The starting design is a 93-residue minibinder that lays its second and third helices against the target, a 4Fe-4S ferredoxin iron-sulfur binding domain protein from Archaeoglobales. All structures and outcomes here are computed predictions, and none has been checked by experiment.

Target sequence: MQNRKKGLKISDHPHLAMPKKVVTVNRFKCAYCGACVSVCKFNANELIETFLQIYEDKCTGCGICVKVCPMGALEVIKCTT

Starting design: SIKEEVEKVAEEIDDEGEEIVDDIDKLAKKTKDPKKVIKEARKGVHKIGKKAKTVFKKLDENGELDDELVDKIIDKLKKFNAKIVKIIKKVIG

Here is the predicted structure of the unmutated complex.
């Protein structure tokens, strides 16, 4: 991978990609009710039919969606990439 | 006070939540279209969760986003969400 000096992106700052907390979904447990979408003030969760998309770049790992999930389908994890 | 507002919203979630659950349950008994029931259930979940989100934003802005006040709202949300999921599972099943 060439080291590009023009047009820095977030991916060009490894310390900005250091561990942060994000939410992940266990798709076997999720009932696709939309509870996690309804409570997120950063709009980091989107429900498309029966697919829950979590946008890691918007998610702060606050855990409110984890707490309101009636199925225990969500978990806060450390993002190491 | 924000503490009184939290208790008021928790009560509203209970009251409005019961009404929504009844409405969705009645719809589920009247229709054979699971997509219609799921759509209305998601609308209800959004309406109720948005009330909580508004309070969570106010708690955060005041530096009062503590676990005790948040948990009062979360307990009510989780119970409501569980009832809705029960209906969803019944119509998919």

On the binder's helix 2, R42 hydrogen bonds to the backbone of target Y32 and E49, and D60 forms a salt bridge with target K41. On helix 3, D71 pairs with target K67, I74 and L77 rest on target V68, N81 hydrogen bonds to that valine's backbone, and V85 and I88 cover the loop around target C33. Every change is made on the binder and compared with the running best, initially this design.

R42K+L77V is predicted to bind much more weakly. The lysine only grazes target Y32 and E49, losing both backbone hydrogen bonds, while V77 still reaches target V68. Binder V85 also slips off target P70 and M71. Lysine's single amino group may be unable to bridge two backbone sites as arginine does.

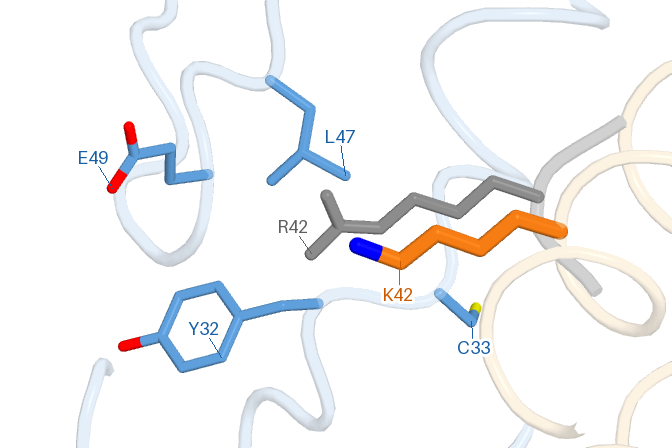
R42K beside target Y32, C33, L47 and E49, with the old side chain in gray, the new in orange and target residues in blue. Throughout, dashed lines are the polar contacts of just the one model drawn; a bond that most other predictions lack is treated as absent in the text.

K57R+L77K is expected to reduce affinity sharply, and the binder has no reliable placement. Previously K57 lay against target K41 and L77 against target V68. Putting a charge on that nonpolar valine is a plausible cost, though either change could contribute.

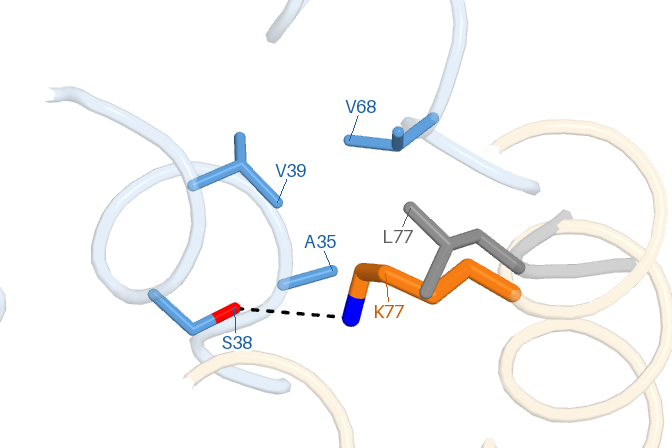
L77K with target A35, S38, V39 and V68.

R42E+I74Y is predicted to be strongly deleterious, leaving the binding mode uncertain. Glutamate cannot donate the hydrogen bonds R42 gave the target backbone, and tyrosine may be too large for the spot I74 filled against target K67 and V68.

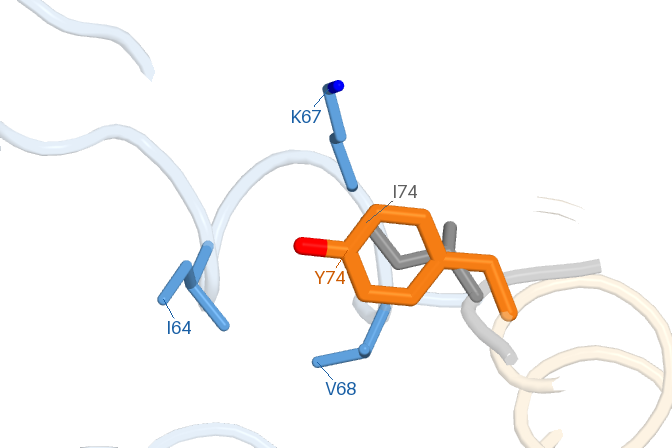
I74Y with target I64, K67 and V68.

With I74Y+A82Y, the modelled interaction gets far weaker, again without a dependable arrangement. A82 only brushed target P70, so its replacement may crowd that loop. The recurrence of Y74 also suggests limited room at that position.

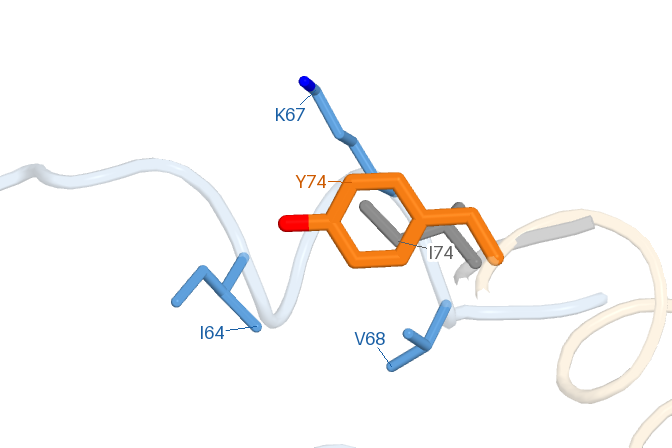
I74Y alongside target I64, K67 and V68.

K53G+K78F is predicted to be neutral. Glycine gives up the packing of K53 on target V39 and K41, while F78 settles onto target V68, C69 and P70, which K78 merely skimmed. The backbone of binder H46 and K50 gains hydrogen bonds to target S38. Gains and losses may cancel.

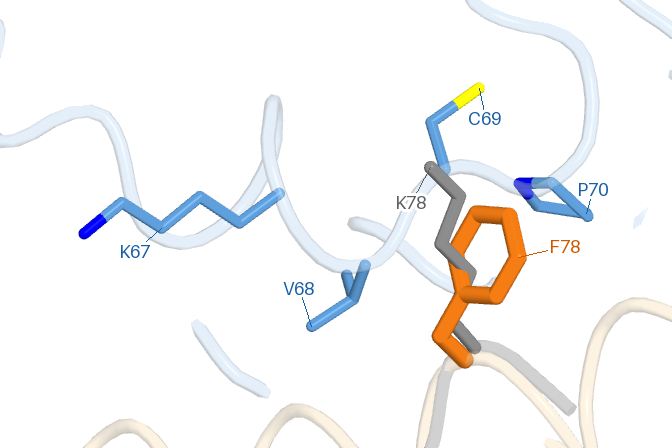
K78F with target K67, V68, C69 and P70.

R42K+I88V is predicted to bind far more weakly, and no convincing complex emerges. The pair removes the arginine that held target Y32 and E49 and shortens the side chain covering target C33, perhaps loosening the same loop from two sides.

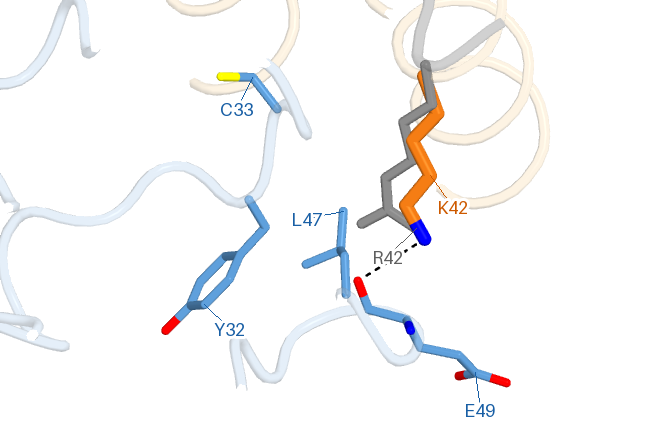
R42K with target Y32, C33, L47 and E49.

For R42K+N81Q, affinity is expected to drop steeply, with the binder's position unresolved. Both original residues hydrogen bonded to the target backbone, N81 at V68. Such bonds demand precise geometry, which even similar side chains may miss.

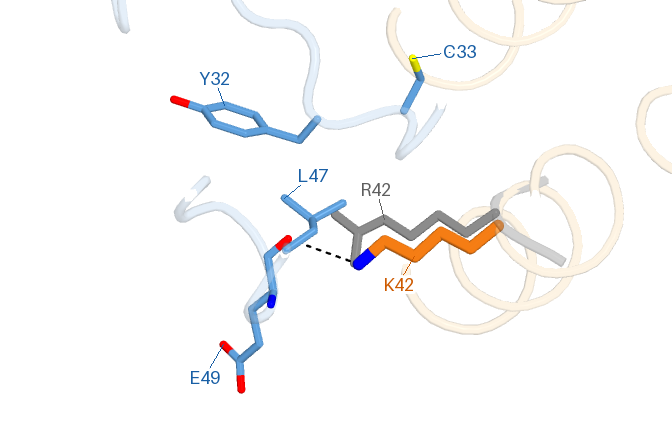
R42K near target Y32, C33, L47 and E49.

I24V+L59M leaves the modelled interaction essentially unchanged. Neither position, on helices 1 and 2 respectively, keeps contact with the target before or after, and both remain hydrophobic.

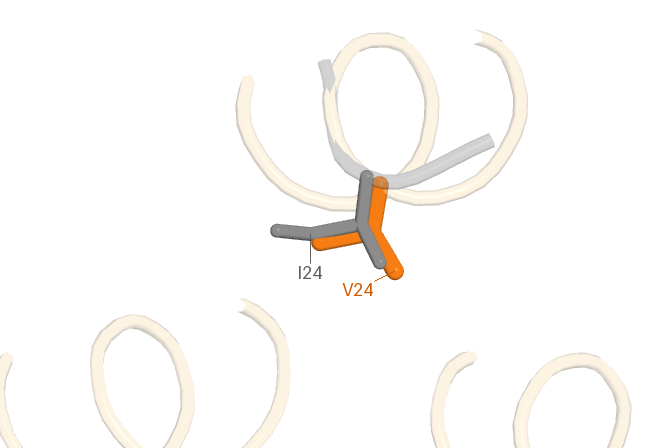
I24V, with no target residue close enough to be drawn.

I74A+K89I is predicted to bind more tightly and becomes the running best. A74 keeps contact with target K67 but leaves V68, and I89 loses the contact K89 made with target M71. Meanwhile binder V70 gains packing on target K67, and binder K78 on target V68. A smaller residue at 74 may let helix 3 settle closer, which would fit the results with tyrosine, but neither change is isolated.

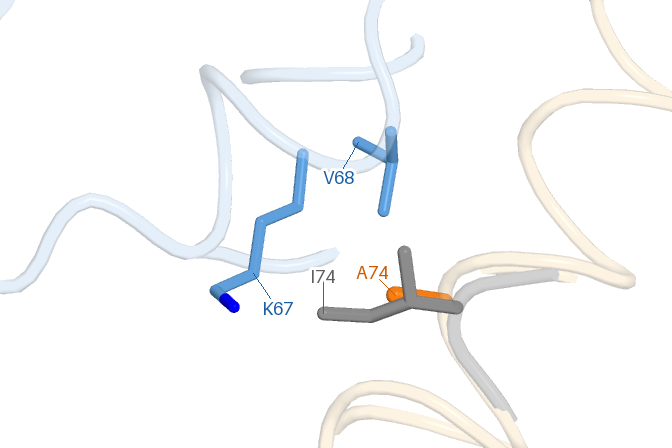
I74A with target K67 and V68.

K78E+V85A is expected to leave affinity about the same. E78 retains packing on target V68 and P70 but not C69, so the positive charge seems dispensable. A85 largely withdraws from the target A31, C33, P70 and M71 patch that valine covered. Binder I89 picks up target A31 and M71, possibly compensating.

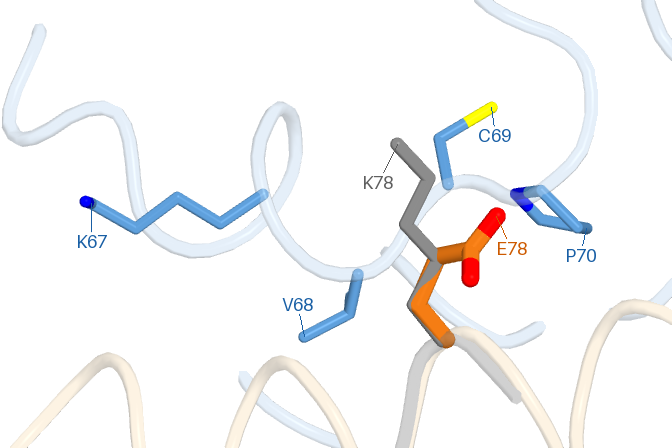
K78E with target K67, V68, C69 and P70.

N81L+V85M is predicted to be highly deleterious. L81 still sits against target A35 and P70 but cannot hydrogen bond to the V68 backbone, and M85 keeps only target C33 of valine's partners. New contacts elsewhere, including a salt bridge from binder D67 to target K67, apparently do not make up for this.

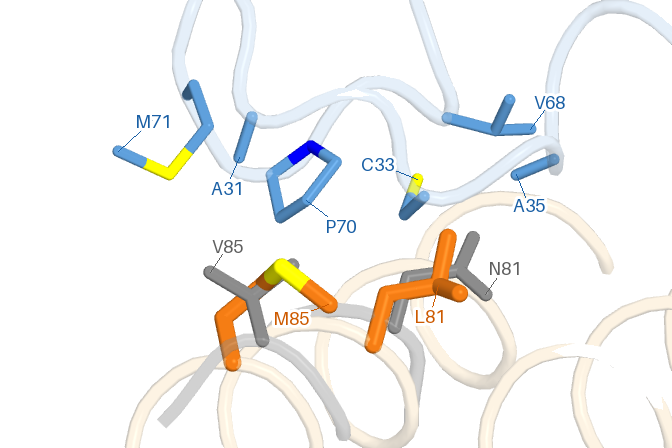
N81L+V85M with target A31, C33, A35, V68, P70 and M71.

With V45F+K50N, the modelled interaction gets weaker. F45 trades target G34 for C33, keeps A35 and makes a backbone hydrogen bond to target S38, while position 50 stays marginal. Binder R42 loses its packing on target L47 and its bond to the E49 backbone, suggesting that the large ring displaces this neighbour.

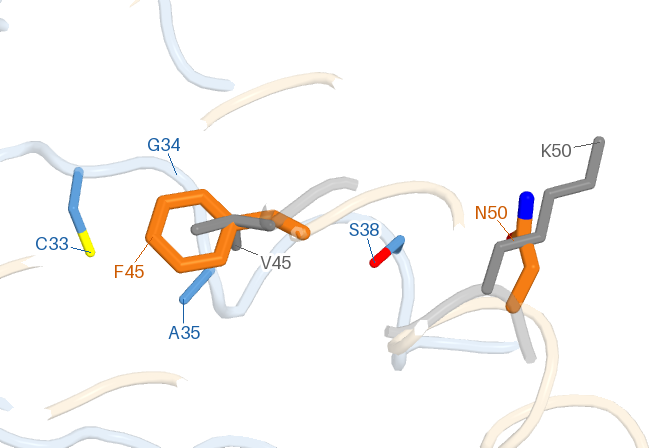
V45F+K50N with target C33, G34, A35 and S38.

K50A+L77R is predicted to bind much more weakly, with no trustworthy placement. K50 hardly reached target S38, whereas L77 packed on target V68. The likelier cause is therefore the charge at 77, echoing the lysine there.

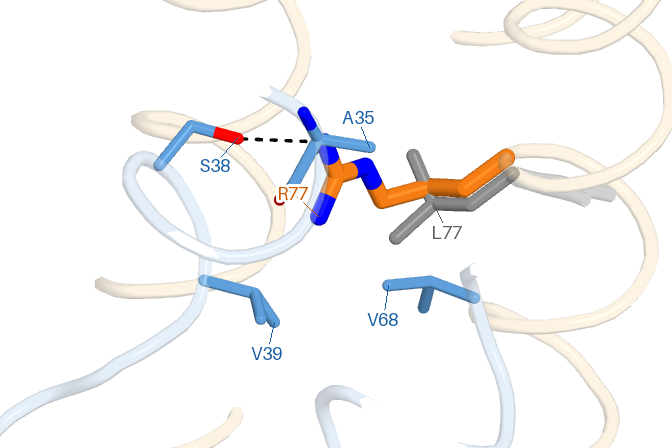
L77R with target A35, S38, V39 and V68.

K53R+T54N is predicted to be neutral. Arginine preserves lysine's packing on target V39 and K41 and adds C40, while position 54 stays off the interface. Exchanging one long, positive side chain for another seems to matter little here.

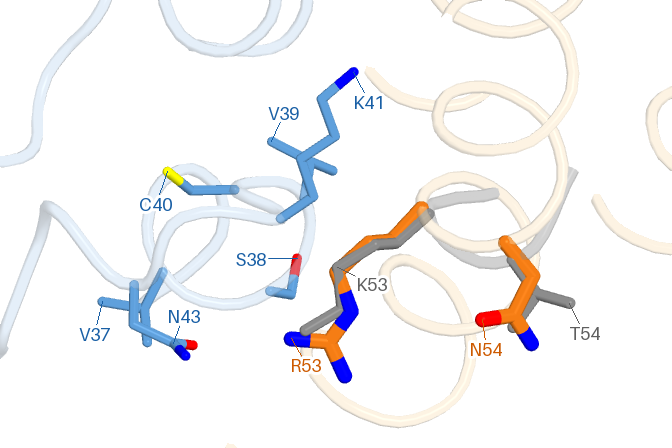
K53R+T54N with target V37, S38, V39, C40, K41 and N43.

K53L+L77Y is expected to enhance affinity and becomes the running best, keeping I74A+K89I. L53 holds target V39 and K41 without placing a positive charge beside that lysine. Y77 spans target A35, V39 and V68, where leucine reached only V68. Binder F56 gains target V39, H46 hydrogen bonds to target S38, and V45 shifts from target G34 to C33, although N81 leaves target A35. Fuller burial of this nonpolar patch probably helps, with the credit undivided between the two changes.

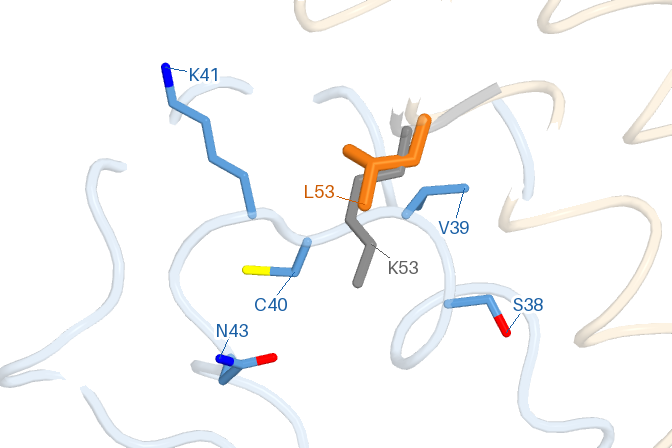
K53L with target S38, V39, C40, K41 and N43.

L53E+F56M is predicted to be deleterious. E53 keeps target V39 but loses K41 and forms no salt bridge with it. M56 keeps target I64 but loses V39, and binder V70 leaves target K67. Poorer hydrophobic cover around target V39 may explain the decline.

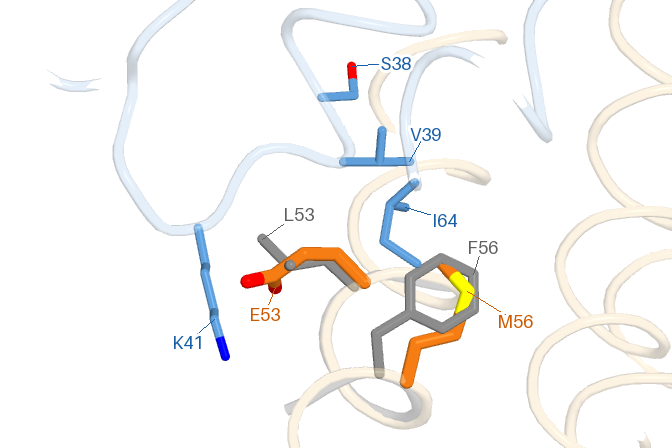
L53E+F56M with target S38, V39, K41 and I64.

R42Q+K86D is predicted to bind about as tightly as the running best, and is not carried forward. Q42 reproduces arginine's hydrogen bonds to the backbone of target Y32 and E49 and its packing on target L47, while position 86 stays clear of the target. Together with the lysine and glutamate designs, this suggests that hydrogen-bond donor geometry matters more than positive charge at 42.

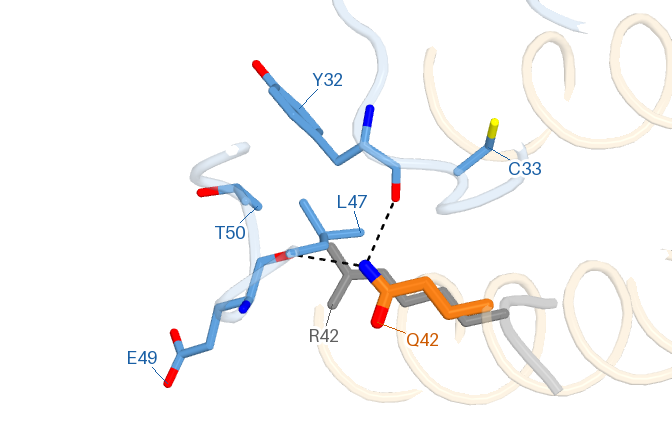
R42Q with target Y32, C33, L47, E49 and T50.

The best design overall carries K53L+I74A+L77Y+K89I. It is predicted to bind much more tightly than the start, with a confidently modelled interface.

Final design: SIKEEVEKVAEEIDDEGEEIVDDIDKLAKKTKDPKKVIKEARKGVHKIGKKALTVFKKLDENGELDDELVDKIADKYKKFNAKIVKIIIKVIG

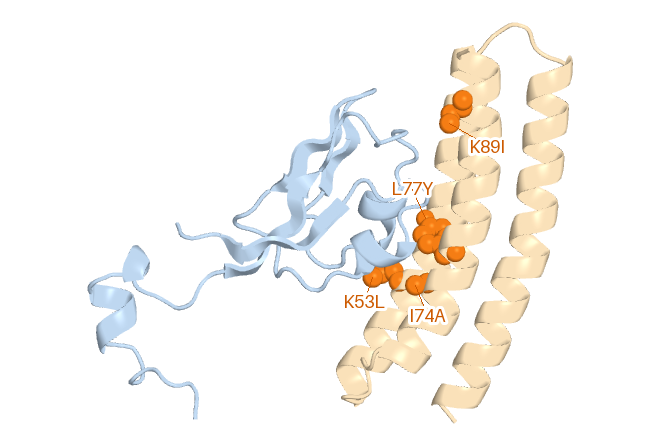
The final complex, with the target in pale blue, the binder in pale orange and side chains that differ from the start as orange spheres.

For this target, the predictions favor a hydrophobic centre held between polar anchors. Binder L53, F56 and Y77 together cover target A35, V39, I64 and V68, while V45, V85 and I88 enclose target C33. Position 42 suits a donor that reaches the backbone of target Y32 and E49, either arginine or glutamine, and position 81 suits asparagine bonded to the backbone of target V68. D60 and D71 pair with target K41 and K67, though neither was varied. Position 74 appears to prefer a small side chain, and 78 tolerates quite different ones.

The predictions disfavor lysine or glutamate at 42, positive charge or valine at 77, bulky rings at 45 and 74, replacing N81, and weakening the 53 and 56 pair. Because changes always came in pairs, each of these single-position preferences remains an inference.